Q: What surface does this nanobody cover on its target, a thioredoxin from Alphaproteobacteria?

Target: MSNLVSISDSDFEVQAIRSDLPVLLDFTASWCAPCKALLPALEDVAAAVAGRGRILKIDVDDNPDLAKRFEVRGVPTLILMKDGEVKERLMGQHSRGKLLAKFEQYIEEAN

Starting nanobody: QVQLVESGGGLVQPGRSLRLSCAASGYSIRFLLVAWYRQAPGKQRELVASINILDRTEYADSVKGRFTISRDNGKNTVYLQMNSLKPEDTAVYYCNVGRKKYWGQGTQVTVSS

In silico complex, binder last:
Amino acid sequence: MSNLVSISDSDFEVQAIRSDLPVLLDFTASWCAPCKALLPALEDVAAAVAGRGRILKIDVDDNPDLAKRFEVRGVPTLILMKDGEVKERLMGQHSRGKLLAKFEQYIEEAN
Amino acid sequence: QVQLVESGGGLVQPGRSLRLSCAASGYSIRFLLVAWYRQAPGKQRELVASINILDRTEYADSVKGRFTISRDNGKNTVYLQMNSLKPEDTAVYYCNVGRKKYWGQGTQVTVSS
């Protein structure tokens, strides 16, 4: 069972902008083999941060306006958000450990 | 590191307009939630308007219909257009990002009857 939640333009503001937790956006596409290869790492990270952070999948073919707004030029593109603001952009393949470490950095920042 | 500089304040008569600017540097405003706050003497700082990265806006009830927040990503600047100004709009206006974490120095708006 996947802990990754797919979202669209219609629920983006509530799920990402207004989130009280750090959010990792996974901009992806059905035709993207590297995106599929990244899924096991993303699922592990989502489970490790459950209740303290969220990972949200965004299909760029279904949500071209979001992809444009975030200047997504290729997939996979990962964007870490906190407090309605973009904090980091990560493009391409990344290990589970690196993604978790990045996510934990923003879980631990108190504001 | 975001740095914010407000400008455009001044002394105006009731019913007139001003446009405030918030020039940002160090990060692109297209990826920020930018808010305008104001603080009148003896009062707490209060939210006036905000614009998020989807260009969705929110306004305090006291300014709805009179104030408009907007942004120009090419100039990395957020604006507050203030129409039909009233004496009760007199305050120092601050630009904010990071949910109260980063502030500009403020710009004074005085509306005298």
């Amino acid at each position: 069972m996947s802990n990754l939640v797919s979202i669209s333009d219609s629920d983006f503001e509530v799920q990402a902008i207004r989130s009280d937790l750090p959010v990792l956006l996974d901009f992806t596409a059905s035709w993207c083999a590297p995106c599929k290869a990244l899924l096991p790492a993303l699922e592990d990270v989502a489970a490790a941060v459950a209740g303290r952070g969220r990972i949200l999948k965004i299909d760029v073919d279904d949500n071209p306006d979001l992809a444009k707004r975030f200047e997504v030029r290729g997939v996979p593109t990962l964007i870490l958000m906190k407090d309605g603001e973009v904090k980091e952009r990560l493009m391409g393949q990344h290990s589970r450990g690196k993604l978790l470490a990045k996510f934990e950095q923003y879980i631990e920042e108190a504001n | 590191q975001v740095q914010l500089v407000e400008s455009g304040g001044g002394l105006v008569q009731p019913g007139r307009s001003l446009r405030l600017s918030c020039a940002a540097s160090g990060y692109s405003i297209r990826f920020l939630l930018v808010a305008w706050y104001r603080q009148a003497p003896g009062k707490q700082r209060e939210l006036v308007a905000s614009i998020n990265i989807l260009d969705r806006t929110e306004y305090a009830d006291s300014v709805k219909g009179r104030f408009t927040i907007s942004r120009d990503n090419g100039k990395n600047t957020v604006y507050l257009q203030m129409n039909s100004l009233k004496p009760e709009d007199t305050a120092v206006y601050y630009c904010n990002v990071g949910r109260k974490k980063y502030w500009g120095q403020g710009t004074q708006v005085t509306v005298s009857s």

A: It covers parts of two helices, around the target's E13, I17, R69 and F70, and neighboring strands and loops that include M81 to K87. The patch mixes charges, hydrophobic side chains and accessible backbone. Numbering is sequential along each chain and follows no antibody scheme. Every structure and outcome here is computed, with none measured in an assay.

Q: Each variant is built on the reference, the best design so far. What do the nanobody swaps L33N and K101H do?

A: L33 in CDR1 rests against the target's E85, while K101 in CDR3 has no lasting contact. The variant ranks lower, with no reliable binding pose. Asparagine may offer too little packing surface, though either swap could be responsible.

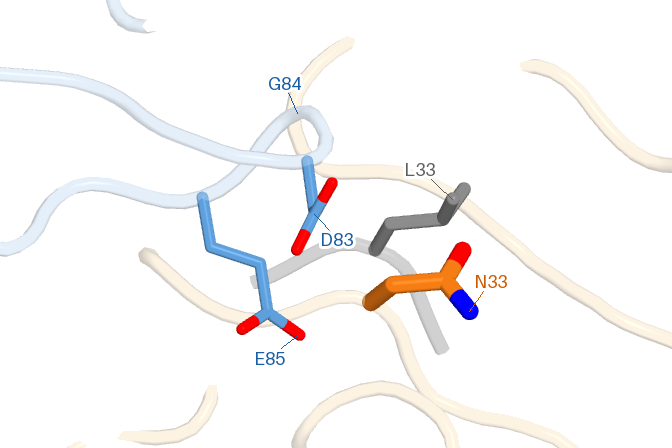
L33N beside target D83, G84 and E85, with the old side chain gray, the new one orange and target residues blue. Each close-up shows one of several predicted models, with close polar atoms joined by dashes; some don't hold up in repeat predictions, and the text doesn't count them.

Q: What about F31Y with N52T?

A: F31 in CDR1 lies against the target's F70, E71 and V86, pairing its backbone with that of V86. N52 in CDR2 hydrogen-bonds to E13 and touches I17. The pair is predicted to impair binding, and its pose is uncertain. The added hydroxyl may fit poorly, or threonine may not reach E13.

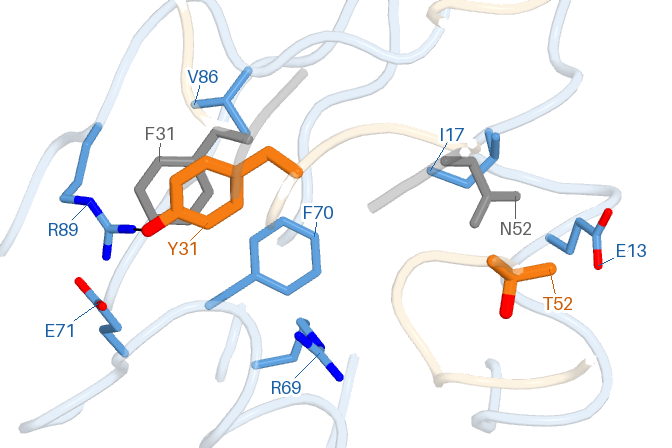
F31Y and N52T with target E13, I17, F70, E71 and V86.

Q: And F31D with R56S?

A: These replace the same ring and a CDR2 arginine that forms a salt bridge with the target's E13. The variant scores above the start and becomes the reference. D31 keeps the backbone bond and packing at V86 and gains a salt bridge to R89, while S56 hydrogen-bonds to E13. The nanobody's Y27 gains a bond to the K87 backbone, and its L54 loses touch with E13. The new charge pair plausibly helps, but neither swap is tested alone.

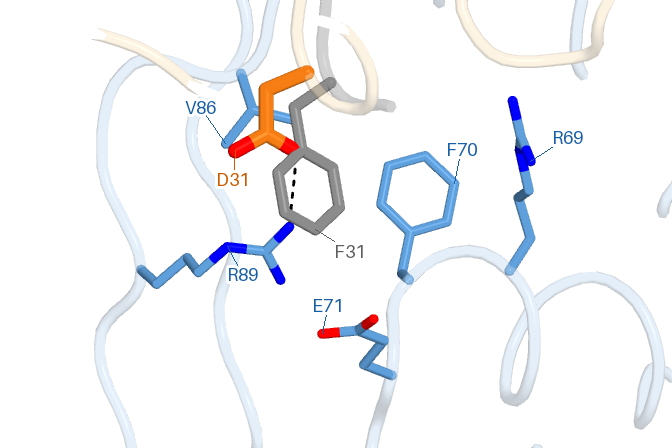
F31D with target F70, E71, V86 and R89.

Q: How do L33H and R99K fare?

A: L33 now sits against the target's G84. R99 in CDR3 touches D83 and hydrogen-bonds to the I17 backbone. Predicted affinity is lower, and no pose is dependable. Lysine has fewer hydrogen-bonding options than arginine, which might matter in this setting, but the cause is unresolved.

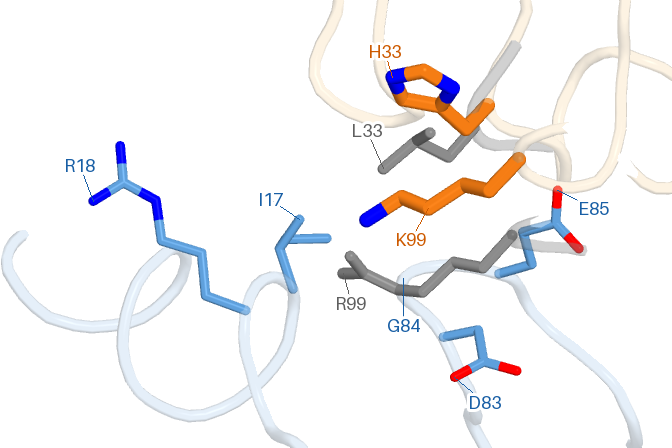
L33H and R99K near target I17, D83, G84 and E85.

Q: What happens with Y27R and G98L?

A: Y27 in CDR1 leans on the target's V86 and bonds to the K87 backbone. G98 in CDR3 makes a backbone hydrogen bond to E85. The variant ranks far lower, without a settled pose. Arginine brings positive charge near K87, and leucine may crowd a spot where glycine allows a close approach.

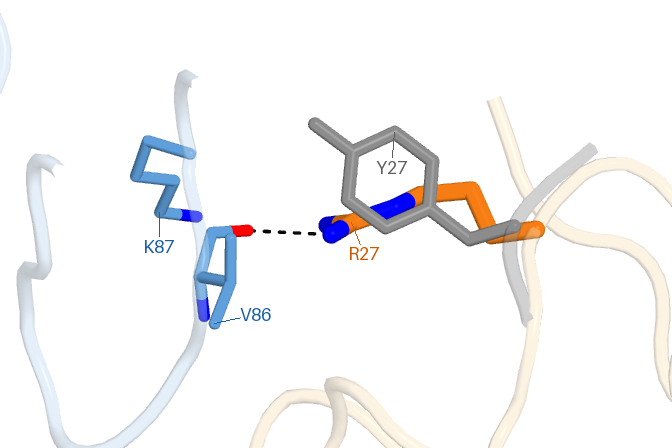
Y27R beside target V86 and K87.

Q: Suppose two tryptophans go in, Y27W and R30W?

A: Besides the tyrosine at V86 and K87, this removes a CDR1 arginine that packs and pairs its charge with the target's E71. The result scores far below the reference and cannot be placed reliably. The lost salt bridge or the bulk of the rings could explain it.

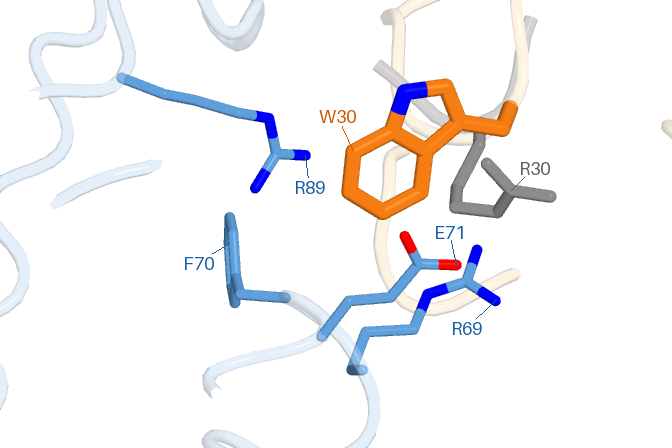
R30W overlaid on the earlier pose, with target R69, F70, E71 and R89.

Q: What of Y27T with N52D?

A: Y27 holds the target's V86 and K87, and N52 contacts E13 and I17. Replacing both is predicted to be very harmful, leaving the pose in doubt. Threonine probably cannot span tyrosine's distance to the strand, and aspartate swaps a hydrogen-bond donor for a charge that would repel E13.

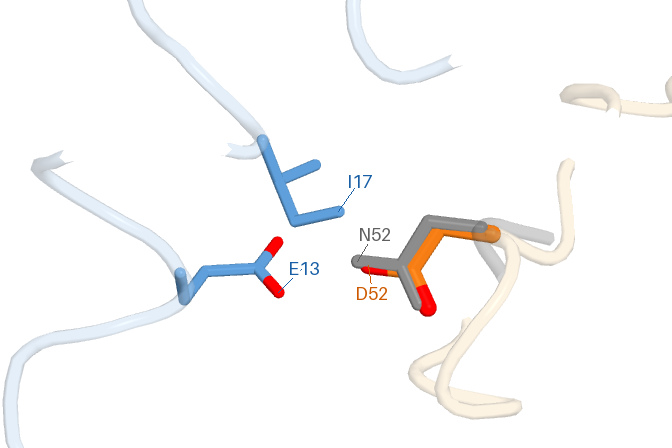
N52D beside target E13 and I17.

Q: And S56Y with R99L?

A: S56 hydrogen-bonds to the target's E13, while R99 reaches D83 and the I17 backbone. Predicted affinity is much lower, with no convincing pose. Leucine's side chain cannot donate a hydrogen bond or complement an acid, and tyrosine may fit awkwardly beside E13.

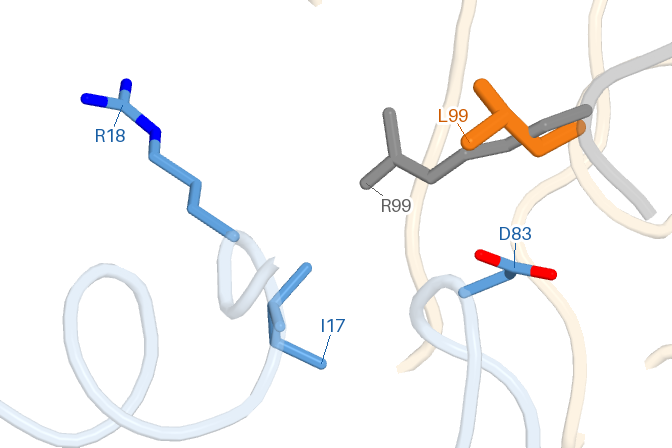
R99L overlaid on the earlier pose, with target I17, R18 and D83.

Q: How does N52D do alongside L32S?

A: L32 in CDR1 lies against the target's E85, and N52 bonds to E13. This variant ranks far lower and has no trustworthy pose. Beyond the possible repulsion at E13, serine gives up most of leucine's packing surface. Even a glutamate has a nonpolar stem that a hydrophobic neighbor can cover.

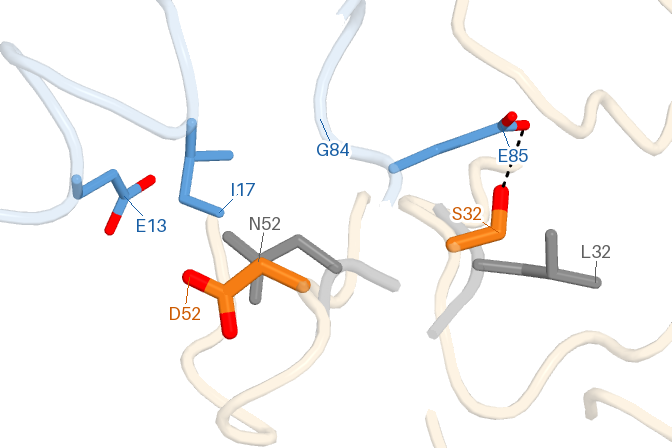
L32S and N52D with target E13, I17, G84 and E85.

Q: What about L32D and I53V?

A: L32 covers the target's E85. I53 in CDR2 nestles among I17, F70 and M81, and its backbone bonds to R69. The swaps are predicted to impair binding severely, and the pose is unresolved. Aspartate would put acid against acid, while the shorter valine may underfill the hydrophobic cluster.

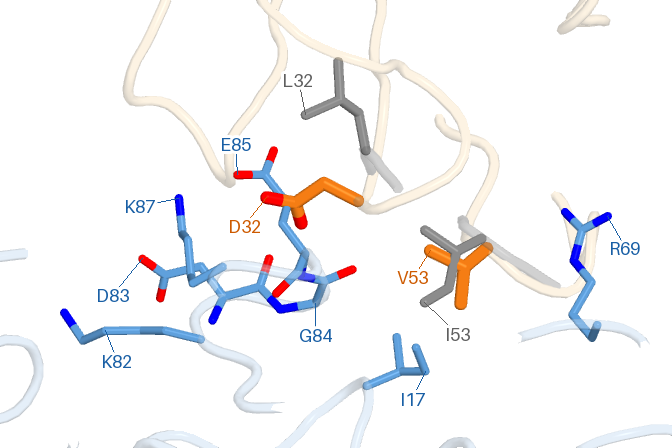
L32D and I53V overlaid on the earlier pose, with target I17, R69, G84 and E85.

Q: What do S56K, V97H and R99K do together?

A: S56 bonds to the target's E13, V97 in CDR3 only grazes E85, and R99 contacts I17 and D83. Predicted affinity is higher, and all three swaps are carried into the new reference. H97 packs against E85 and hydrogen-bonds to it, whereas K56 just brushes E13 and K99 has no stable partner.

Elsewhere, the nanobody's L33 gains a backbone bond to E85, its N52 loses the bond to E13, and its E58 comes near that like-charged residue. A firmer grip on E85 is a plausible reason for the gain, though no swap is isolated.

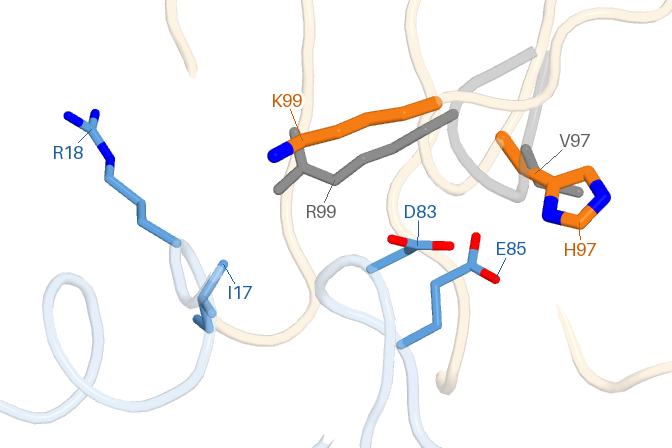
V97H and R99K with target I17, D83 and E85.

Q: What about D55F with G98K?

A: D55 in CDR2 forms a salt bridge with the target's R69, and the G98 backbone bonds to E85. The variant scores far below the reference. F55 merely rests on R69, and K98 hardly meets E85. The nanobody also loses R30's bond to the R69 backbone and L33's contact with G84. Lysine's attraction to an acid apparently cannot make up for these combined losses.

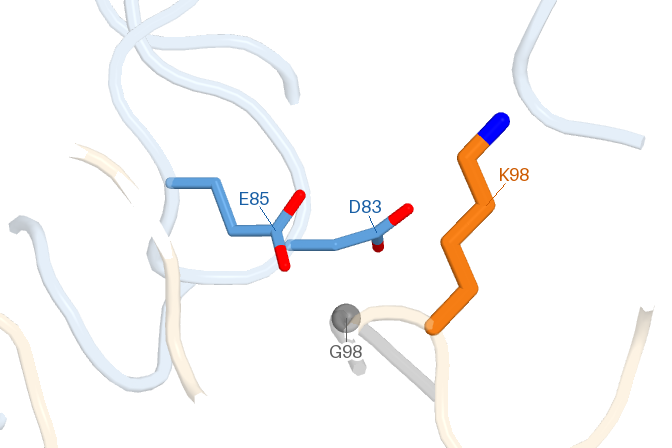
G98K beside target D83 and E85.

Q: And R30G, L33M and G98Q?

A: R30 pairs with the target's E71 and bonds to the R69 backbone, despite lying near R69's positive charge. L33 touches G84, and the backbones of L33 and G98 both bond to E85. The trio is predicted to be very harmful, with no clear pose. Glycine erases R30's side-chain contacts, and glutamine may be too large for position 98.

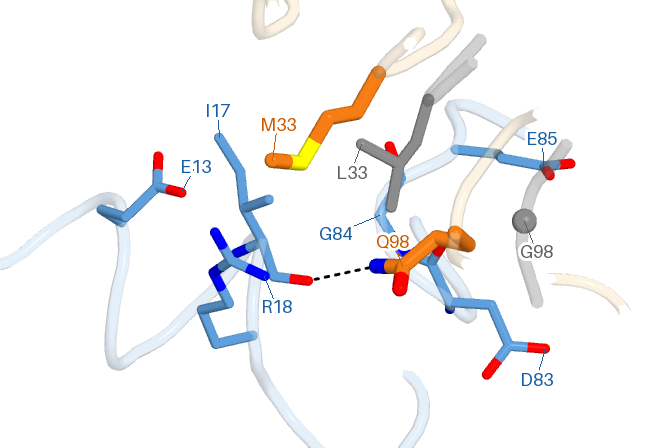
L33M and G98Q near target D83, G84 and E85.

Q: How does Y27R fare with L32P?

A: Y27 now bonds to the backbone of the target's V86, and L32 still lies on E85. The variant ranks much lower and lacks a credible pose. Proline could distort CDR1 between residues 31 and 33, whose backbones both bind the target, and arginine may again be repelled by K87.

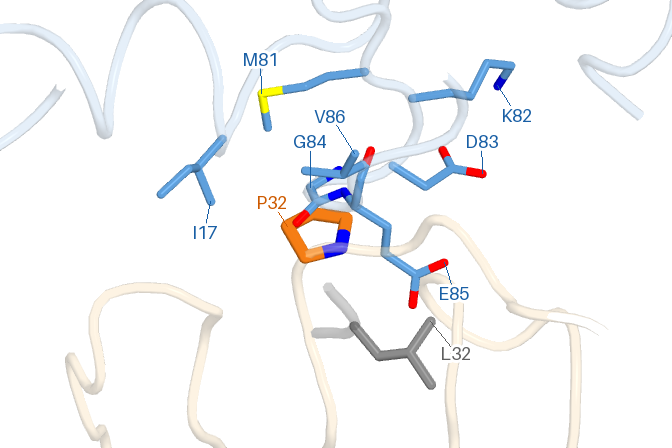
L32P overlaid on the earlier pose, with target G84, E85 and V86.

Q: What of L32N with K100R?

A: L32 packs against the target's E85, while K100 in CDR3 has no regular partner. Predicted affinity is far lower, and the pose is uncertain. Since K100R is conservative and removes no steady contact, the loss of leucine's hydrophobic surface is the likelier cause.

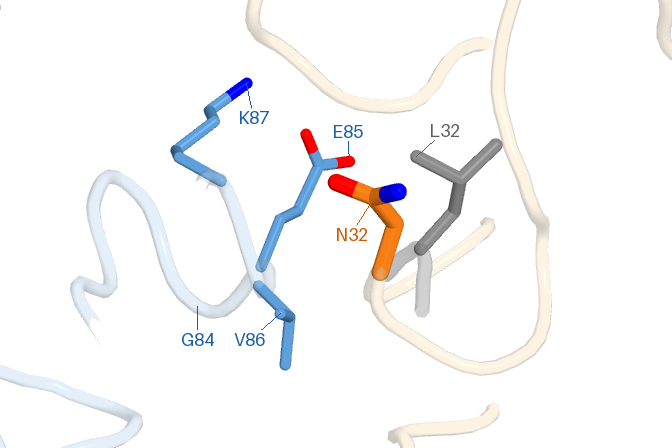
L32N overlaid on the earlier pose, with target G84, E85, V86 and K87.

Q: And D31G with L33M?

A: D31 holds the target's V86 and R89, and L33 contacts G84 and E85. This scores far below the reference, with no firm pose. Glycine forfeits the salt bridge and may loosen the backbone that pairs with V86, although methionine could share the blame.

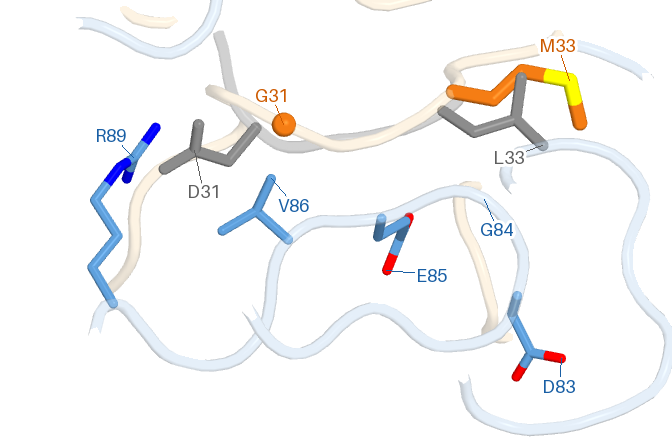
D31G and L33M overlaid on the earlier pose, with target G84, E85, V86 and R89.

Q: What happens with Y27H and L33H?

A: Y27 bonds to the target's V86 backbone, while L33 touches G84 and bonds through its backbone to E85. The pair is predicted to improve binding and becomes the reference. H27 keeps the V86 bond and adds packing on K87. H33 keeps the E85 bond but not the G84 contact.

The nanobody's K99 now bonds to the I17 backbone, its K101 touches D83 while nearing the like-charged K82, and its E58 no longer sits close to E13. A compact ring may suit position 27. L33H and R99K ranked lower together earlier but are both present here, so their effect seems to depend on the surrounding residues.

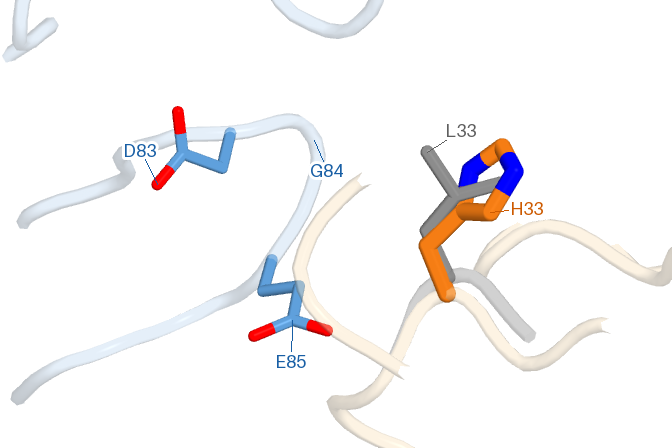
L33H beside target D83, G84 and E85.

Q: What about R30H with L32M?

A: R30 pairs with the target's E71 and bonds to the backbone of like-charged R69, and L32 covers E85. The swaps are predicted to be harmless, ranking about level, so the reference stays. H30 gives up the salt bridge but packs on R69 and hydrogen-bonds to its backbone and side chain, while M32 only skims E85. The new bonds and reduced repulsion may offset the losses.

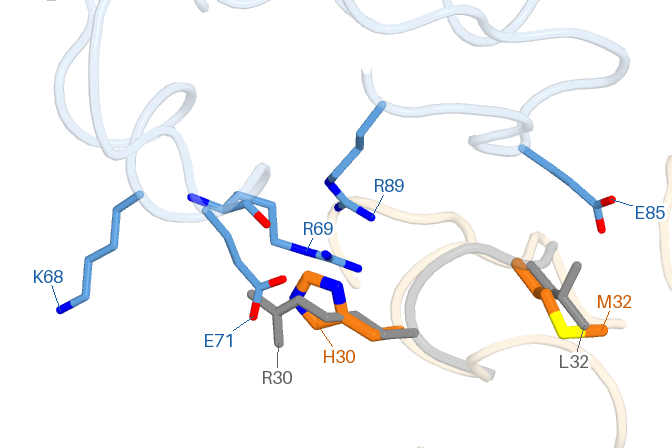
R30H and L32M with target R69, E71 and E85.

Q: Which design ranks highest overall?

A: The one with Y27H, F31D, L33H, R56K, V97H and R99K relative to the start. It scores far above the starting nanobody, and its predicted interface is moderately confident. In it, K56 forms a salt bridge with the target's E13, and K101 forms one with D83.

Final nanobody: QVQLVESGGGLVQPGRSLRLSCAASGHSIRDLHVAWYRQAPGKQRELVASINILDKTEYADSVKGRFTISRDNGKNTVYLQMNSLKPEDTAVYYCNHGKKKYWGQGTQVTVSS

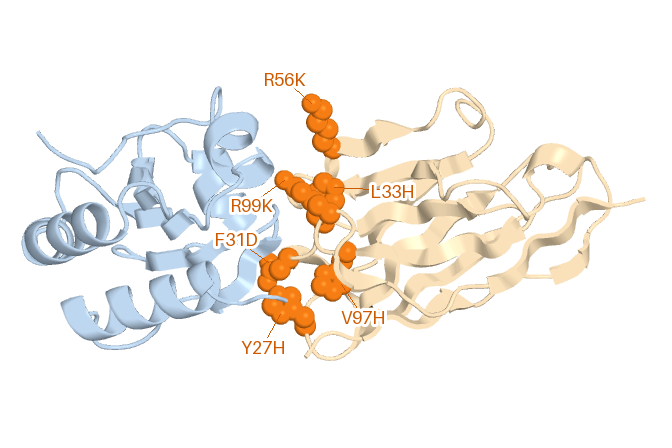
The whole final complex, with the target pale blue, the nanobody pale orange and side chains that differ from the start as orange spheres.

Q: What does this target want from a binder?

A: The predictions favor a close hold on the target's E85 and V86, through the backbones of nanobody residues 31, 33 and 98 and histidines at 27 and 97. They favor glycine at 98 and a long hydrophobic side chain at 32. The nanobody's I53 and L54 cover the target's F12, I17, F70 and M81. Around them, complementary charges place D31 by the target's R89, D55 by R69, lysines by E13 and D83, and R30 by E71, though histidine also appears tolerated at 30.

They disfavor larger residues at 98, small polar residues or proline at 32, arginine, threonine or tryptophan at 27, glycine at 30 or 31, and acids facing the target's E13 or E85. Because every variant combines swaps, these preferences are inferences, best supported where a pattern recurs, as at 32 and 98.